# Designing an antibody against a Streptomyces DUF937 protein

Our target is a DUF937 domain-containing protein from Streptomyces.

Target sequence: MGDDALRDDVLEELGEDRIQELAGELGTDSEGARQVVAATVSALPADFGERPGGGLMSGVLARISAPVAESVAARTGIPVATVSRALELLLPVIATTLAKRRKG

Starting antibody Fv, numbered sequentially along each chain: VH: QITLKESGPTLVKPTQTLTLTCTFSGFSLSSDSGRVSWIRQPPGKALEWLASIDGRTLKFYNPSLKSRLTVTKDTSKNQVVLTMTNMDPVDTATYYCARYERMTLAYWGQGTLVTVSS VL: DIQMTQSPSSLSTSVGDRVTITCRASQDIANYLAWYQQKPGKAPKLLIYDASTLFSGVASRFSGSGSGTDFTFTISSLQPEDVATYFCQQYGNYPWTFGQGTKLEIK

Every structure and outcome here is a computational prediction, and none has been tested at the bench.

## 1. Heavy-chain Phe60 to Tyr

Once heavy-chain Phe60 is changed to Tyr, the antibody is predicted to bind more weakly. This CDR-H2 ring rests against the target's Thr28 and Ile78. Tyrosine adds only a hydroxyl, which may be hard to accommodate there, but the variant has no reliable pose to check. We keep Phe.

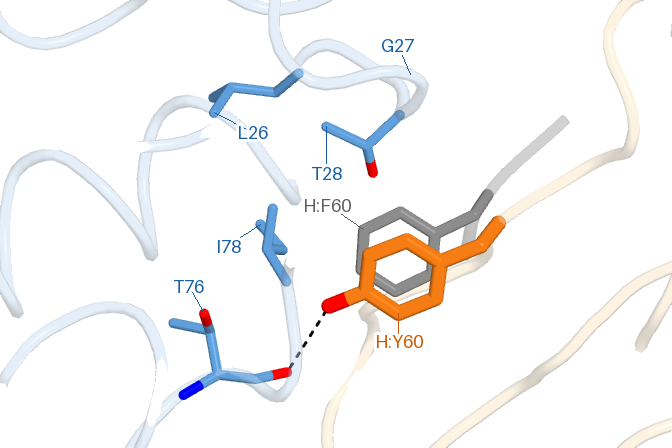
Heavy-chain Phe60 (gray) to Tyr (orange), with target residues including Leu26, Thr28 and Ile78 in blue. Throughout, dashed lines are the polar contacts of just the one model drawn; a bond that most other predictions lack is treated as absent in the text.

## 2. Heavy-chain Glu101 to Leu

Heavy-chain Glu101 to Leu appears to impair predicted binding. This CDR-H3 glutamate has no consistent contact with the target, and the variant cannot be placed with confidence, so the contacts leave the loss unexplained. The starting sequence remains our working design.

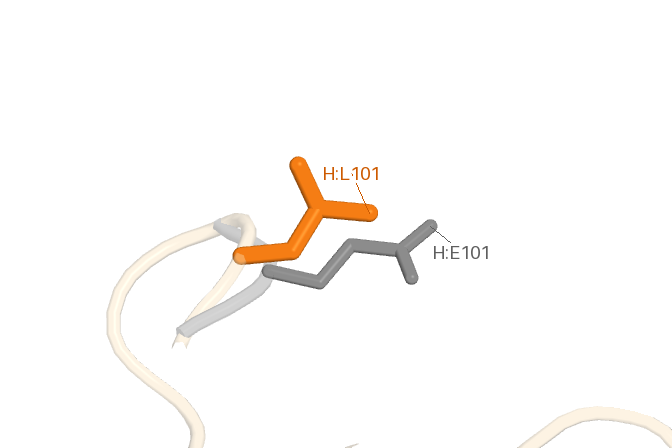
Heavy-chain Glu101 to Leu, overlaid on the earlier pose, with no target residue near enough to draw.

## 3. Light-chain Gly92 to Ile

Light-chain Gly92 to Ile is likely an improvement, by the prediction. In CDR-L3, glycine only grazes the target's Pro79 and Ala81. Isoleucine packs against target Val80 and Ala81, and its backbone hydrogen-bonds to theirs. A branched, nonpolar side chain plausibly both covers this patch and steadies the loop.

Elsewhere, heavy-chain Met103 meets target Gly77 and light-chain Asn93 meets target Ala81, while light-chain Tyr94 leaves target Ile78. We carry Ile92 forward.

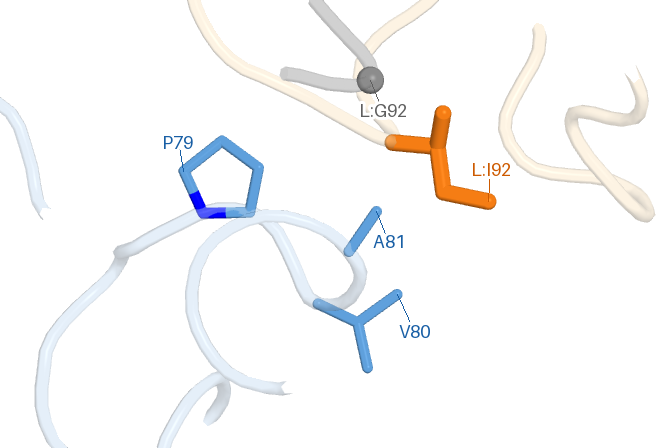
Light-chain Gly92 to Ile, beside target Pro79, Val80 and Ala81.

## 4. Light-chain Ala30 to Arg

Once light-chain Ala30 becomes Arg, we have a much tighter predicted binder. Alanine, in CDR-L1, makes no lasting contact, whereas the long, positively charged arginine forms a salt bridge with the target's Glu70. Heavy-chain Arg56 also gains a hydrogen bond to the backbone of target Thr76, while heavy-chain Thr57 loses its bond to target Gln35. Arg30 joins the working design.

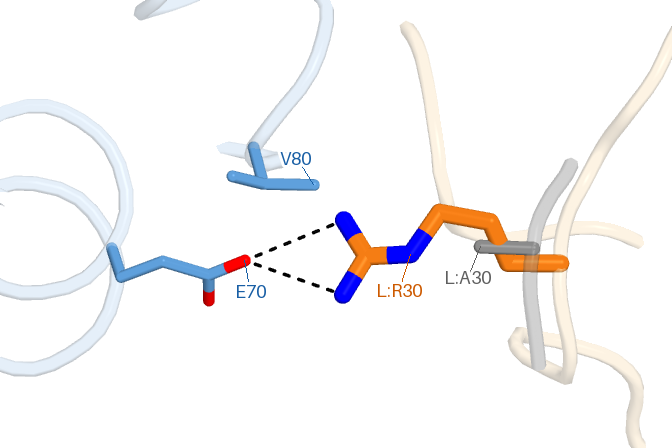
Light-chain Ala30 to Arg, with target Glu70 and Val80.

## 5. Light-chain Tyr32 to Asn

Light-chain Tyr32 to Asn appears to impair modelled binding severely. The CDR-L1 tyrosine lies against target Val80, and a small polar amide is probably a poor substitute for that broad ring. The variant's pose is too uncertain to say more, and Tyr stays.

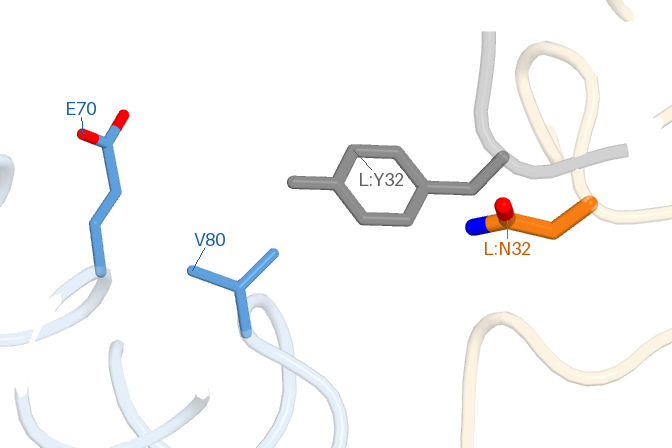
Light-chain Tyr32 to Asn, near target Glu70 and Val80.

## 6. Light-chain Tyr91 to Trp

Light-chain Tyr91 to Trp is predicted to be a wash. Either ring at this CDR-L3 position merely brushes target Pro79, so the extra bulk seems to find nothing more to hold. We stay with Tyr.

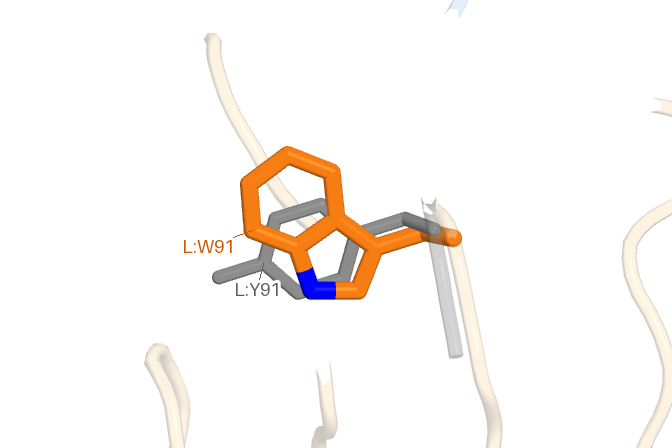
Light-chain Tyr91 to Trp, with no target residue close enough to show.

## 7. Heavy-chain Tyr61 to Asn

With heavy-chain Tyr61 changed to Asn, predicted binding is neither tighter nor weaker. How can we lose a whole ring so cheaply? This CDR-H2 residue bonds to target Gly27 backbone to backbone, and asparagine does the same. The working design keeps Tyr.

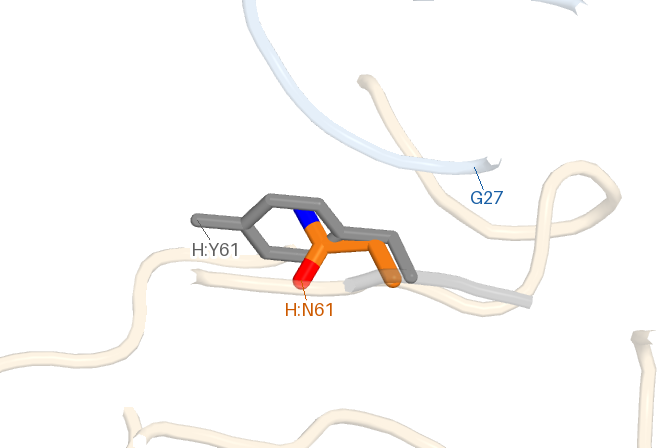
Heavy-chain Tyr61 to Asn, beside target Gly27.

## 8. Light-chain Asn93 to His

Light-chain Asn93 to His appears to leave computed binding about the same. The CDR-L3 asparagine touches target Ala81 and hydrogen-bonds to target Thr82. Histidine preserves these contacts, adds packing against Thr82 and bonds to target Arg85, with further gains elsewhere. Notice that extra contacts need not mean a better design. We keep Asn.

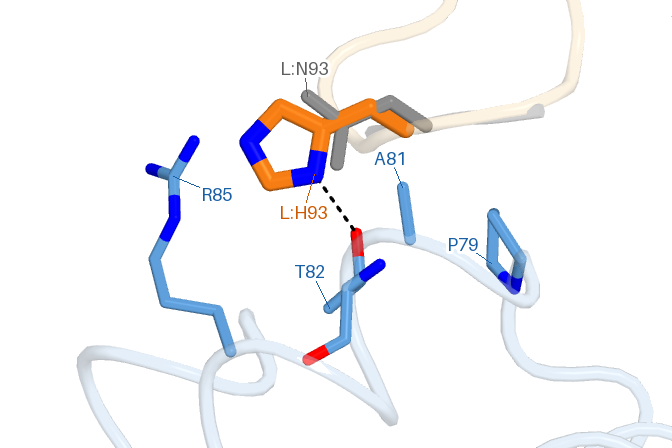
Light-chain Asn93 to His, with target Pro79, Ala81, Thr82 and Arg85.

## 9. Light-chain Arg30 to Leu

Light-chain Arg30 to Leu is likely a large setback for predicted binding. Leucine has no charge to offer target Glu70, and nothing at this position replaces the salt bridge. Across the interface, heavy-chain Arg35 also moves from the target's Thr76 and Gly77 to the backbone of its Arg75. Arg30 stays.

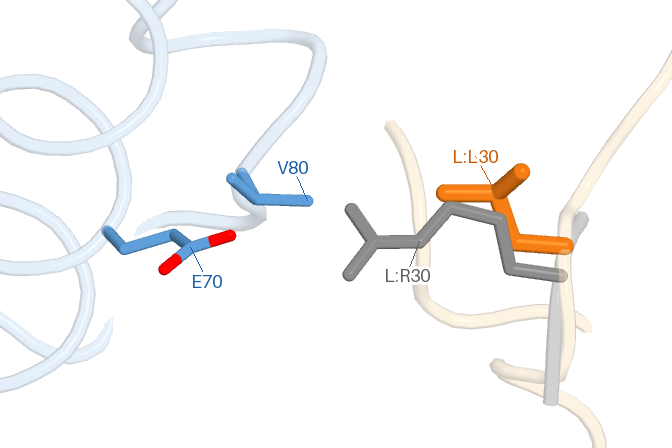
Light-chain Arg30 to Leu, with target Glu70 and Val80.

## 10. Heavy-chain Arg56 to Leu

Once heavy-chain Arg56 is changed to Leu, we expect a weaker binder. This CDR-H2 arginine hydrogen-bonds to the target backbone at Arg75 and Thr76, leans on Thr76, and bonds through its own backbone to target Gln35. Leucine holds none of these contacts, perhaps because its side chain is shorter and cannot donate hydrogen bonds. We retain Arg.

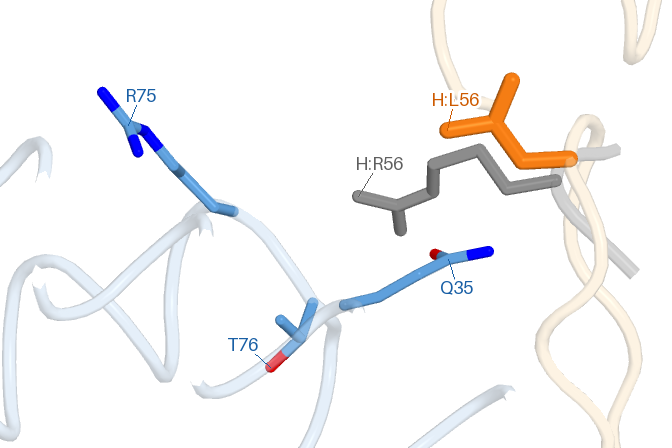
Heavy-chain Arg56 to Leu, near target Gln35, Arg75 and Thr76.

## 11. Light-chain Ile92 to Gln

Light-chain Ile92 to Gln appears to weaken predicted binding greatly. Isoleucine covers target Val80 and pairs with the backbone of Val80 and Ala81; with glutamine, no dependable pose emerges. Glutamine could in principle make the same backbone bonds, which suggests that the branched, nonpolar side chain matters. Ile stays.

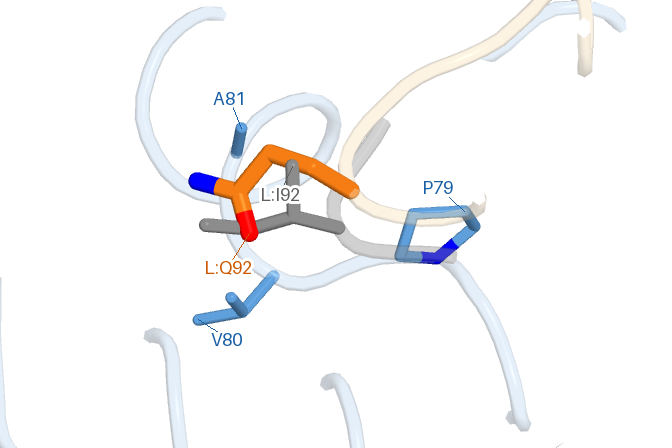
Light-chain Ile92 to Gln, beside target Pro79, Val80 and Ala81.

## 12. Light-chain Arg30 to Asn

Light-chain Arg30 to Asn is a predicted setback. Asparagine is short and neutral, and it gives up the salt bridge to target Glu70 without finding another partner. Heavy-chain Arg35 and Arg56 also lose bonds to the target backbone. Polarity alone seems insufficient, so we keep Arg.

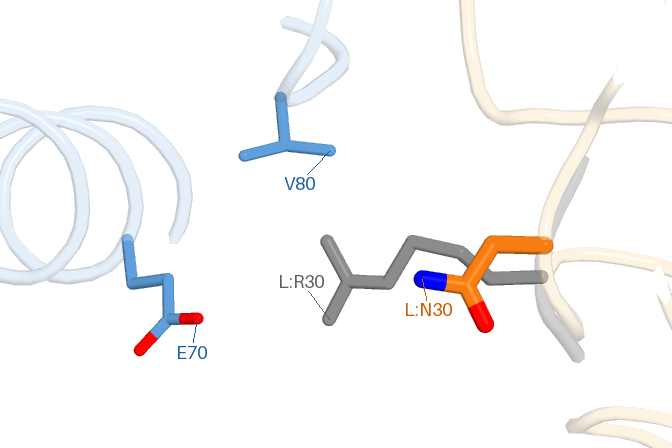
Light-chain Arg30 to Asn, with target Glu70 and Val80.

## 13. Heavy-chain Lys59 to Gln

Once heavy-chain Lys59 becomes Gln, modelled binding is weaker. Both residues bond to target Thr28 through the CDR-H2 backbone, so the local contact does not explain it. Heavy-chain Arg35 and Arg56 lose bonds to target Gly77 and Thr76, respectively, and the positive charge may also be useful near target Asp29. Lys remains.

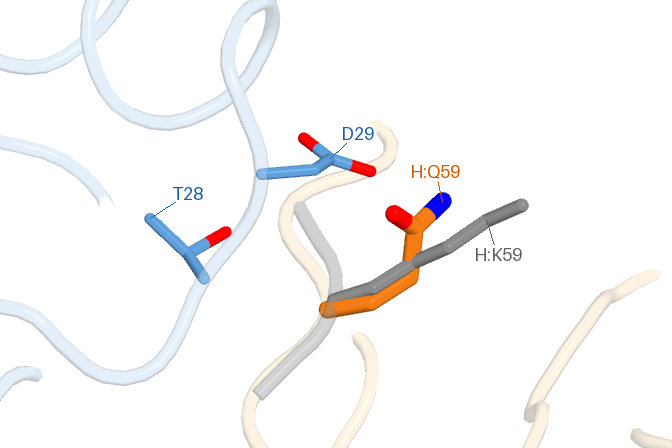
Heavy-chain Lys59 to Gln, near target Thr28 and Asp29.

## 14. Light-chain Arg30 to His

Light-chain Arg30 to His appears to impair computed binding. Histidine, shorter and mostly uncharged at neutral pH, makes no stable target contact, and heavy-chain Arg35 and Arg56 again shift or lose bonds. Like alanine, leucine and asparagine, it lacks the salt bridge to target Glu70, which is probably why arginine keeps its place.

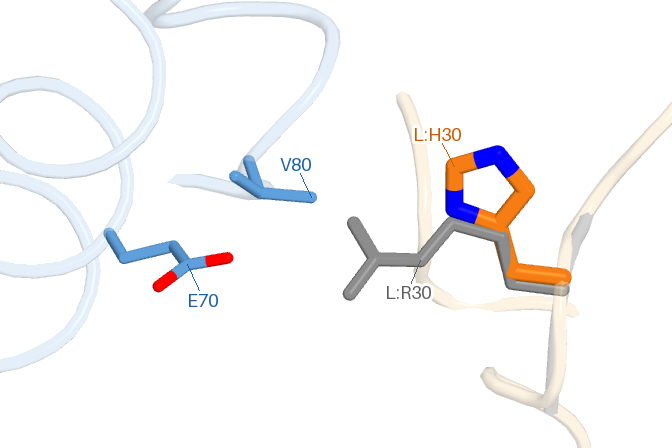
Light-chain Arg30 to His, with target Glu70 and Val80.

## 15. Heavy-chain Asp54 to Leu

Heavy-chain Asp54 to Leu is likely a large improvement in predicted binding. The CDR-H2 aspartate hardly reaches target Thr76, while leucine settles against target Gly77 and Ile78. We can infer that this nonpolar surface prefers a hydrocarbon to a charge that is costly to remove from water.

Nearby, heavy-chain Leu58 now reaches target Ile78, and heavy-chain Thr57 regains its bond to target Gln35. Heavy-chain Arg35 moves its hydrogen bonding to the backbone of target Arg75, which heavy-chain Arg56 releases. Leu54 enters the working design.

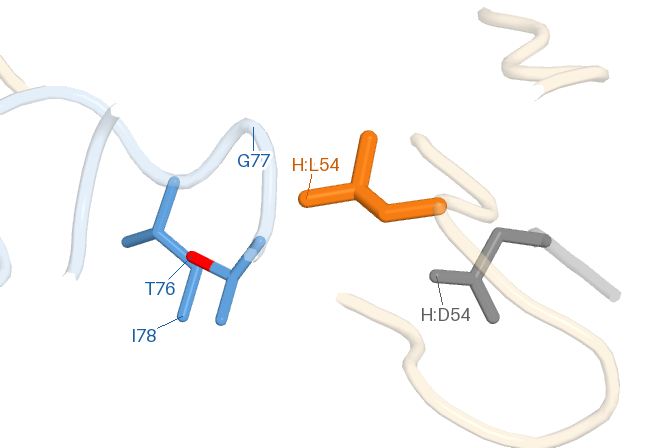
Heavy-chain Asp54 to Leu, beside target Thr76, Gly77 and Ile78.

## 16. Heavy-chain Leu54 to Tyr

With heavy-chain Leu54 changed to Tyr, the antibody becomes a far weaker predicted binder. Tyrosine touches target Thr76 and Gly77 but gives up Ile78, and heavy-chain Arg35 and Leu58 lose some packing too. The ring may simply be too big. A new hydrogen bond from light-chain Tyr32 to target Glu70 does not compensate, so Leu stays.

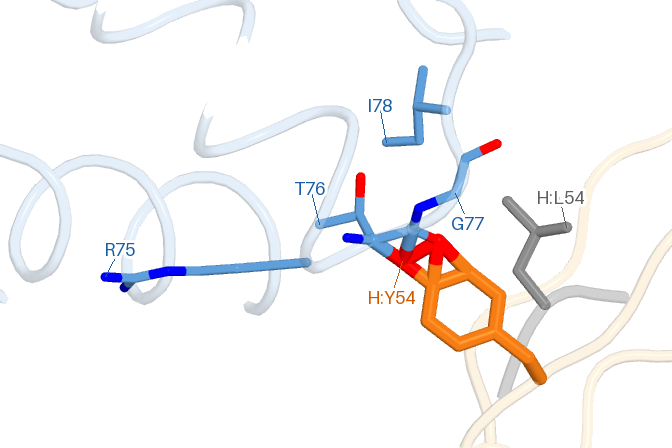
Heavy-chain Leu54 to Tyr, with target Arg75, Thr76, Gly77 and Ile78.

## 17. Heavy-chain Leu58 to Gln

Heavy-chain Leu58 to Gln appears to cut modelled binding sharply. This CDR-H2 leucine spans the target's helical Gly32 and Gln35 and its loop residue Ile78. Polar glutamine keeps only the helix contacts, and heavy-chain Arg35 comes away from target Gly77. We keep Leu.

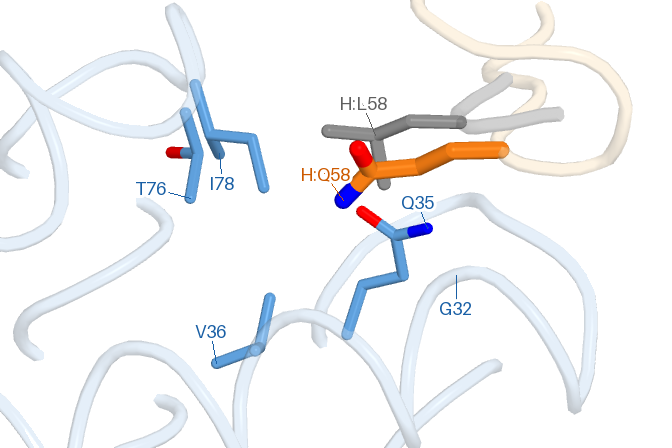
Heavy-chain Leu58 to Gln, with target residues including Gly32, Gln35 and Ile78.

## 18. Heavy-chain Leu58 to Ile

Heavy-chain Leu58 to Ile is likely a major setback, by the prediction. Isoleucine is nonpolar, yet it too keeps target Gly32 and Gln35 while losing Ile78. A new bond from heavy-chain Arg35 to the backbone of target Ala74 does not rescue it. Where the side chain branches seems to matter, and Leu stays.

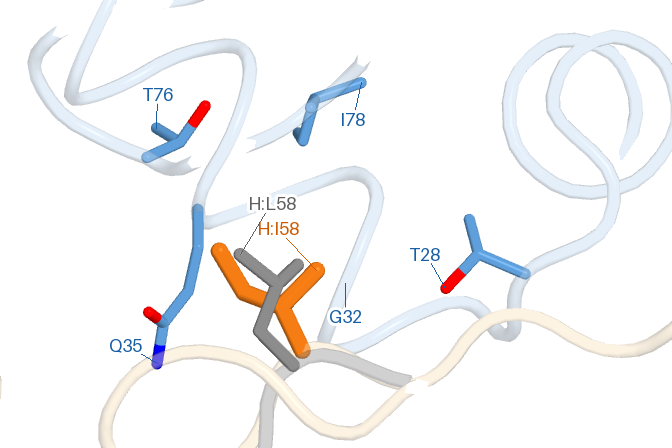
Heavy-chain Leu58 to Ile, with target residues including Gly32, Gln35 and Ile78.

## What the predictions favor

The best design in this series carries three mutations: light-chain Gly92 to Ile, light-chain Ala30 to Arg and heavy-chain Asp54 to Leu. It is predicted to bind far better than the start, with a confidently modelled interface.

Final sequence: VH: QITLKESGPTLVKPTQTLTLTCTFSGFSLSSDSGRVSWIRQPPGKALEWLASILGRTLKFYNPSLKSRLTVTKDTSKNQVVLTMTNMDPVDTATYYCARYERMTLAYWGQGTLVTVSS VL: DIQMTQSPSSLSTSVGDRVTITCRASQDIRNYLAWYQQKPGKAPKLLIYDASTLFSGVASRFSGSGSGTDFTFTISSLQPEDVATYFCQQYINYPWTFGQGTKLEIK

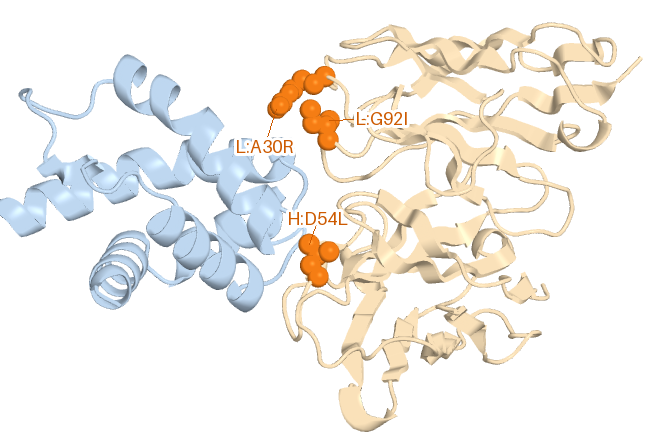
The whole final complex, with the target pale blue, the antibody pale orange and the side chains that differ from the start as orange spheres.

So what does this target want? First, the predictions favor well-fitted nonpolar side chains along its stretch from Gly77 to Ala81. Heavy-chain Leu54, Leu58 and Phe60 gather around target Ile78, while light-chain Ile92 and the ring of Tyr32 cover target Val80.

Second, they favor a long, positive side chain at light-chain position 30, where arginine reaches target Glu70. Heavy-chain Arg56, Lys59 and Glu101 also fare better than the replacement tried for each, although the final contacts do not show why. There is more freedom at heavy-chain 61, which bonds through its backbone, and at light-chain 91 and 93, which tolerate Trp and His, respectively.

Finally, the predictions argue against giving up the salt bridge, putting polar or charged groups on the nonpolar stretch, or treating hydrophobic residues as interchangeable. On the heavy chain, tyrosine at 54 and even isoleucine at 58 fall far short of leucine in predicted binding.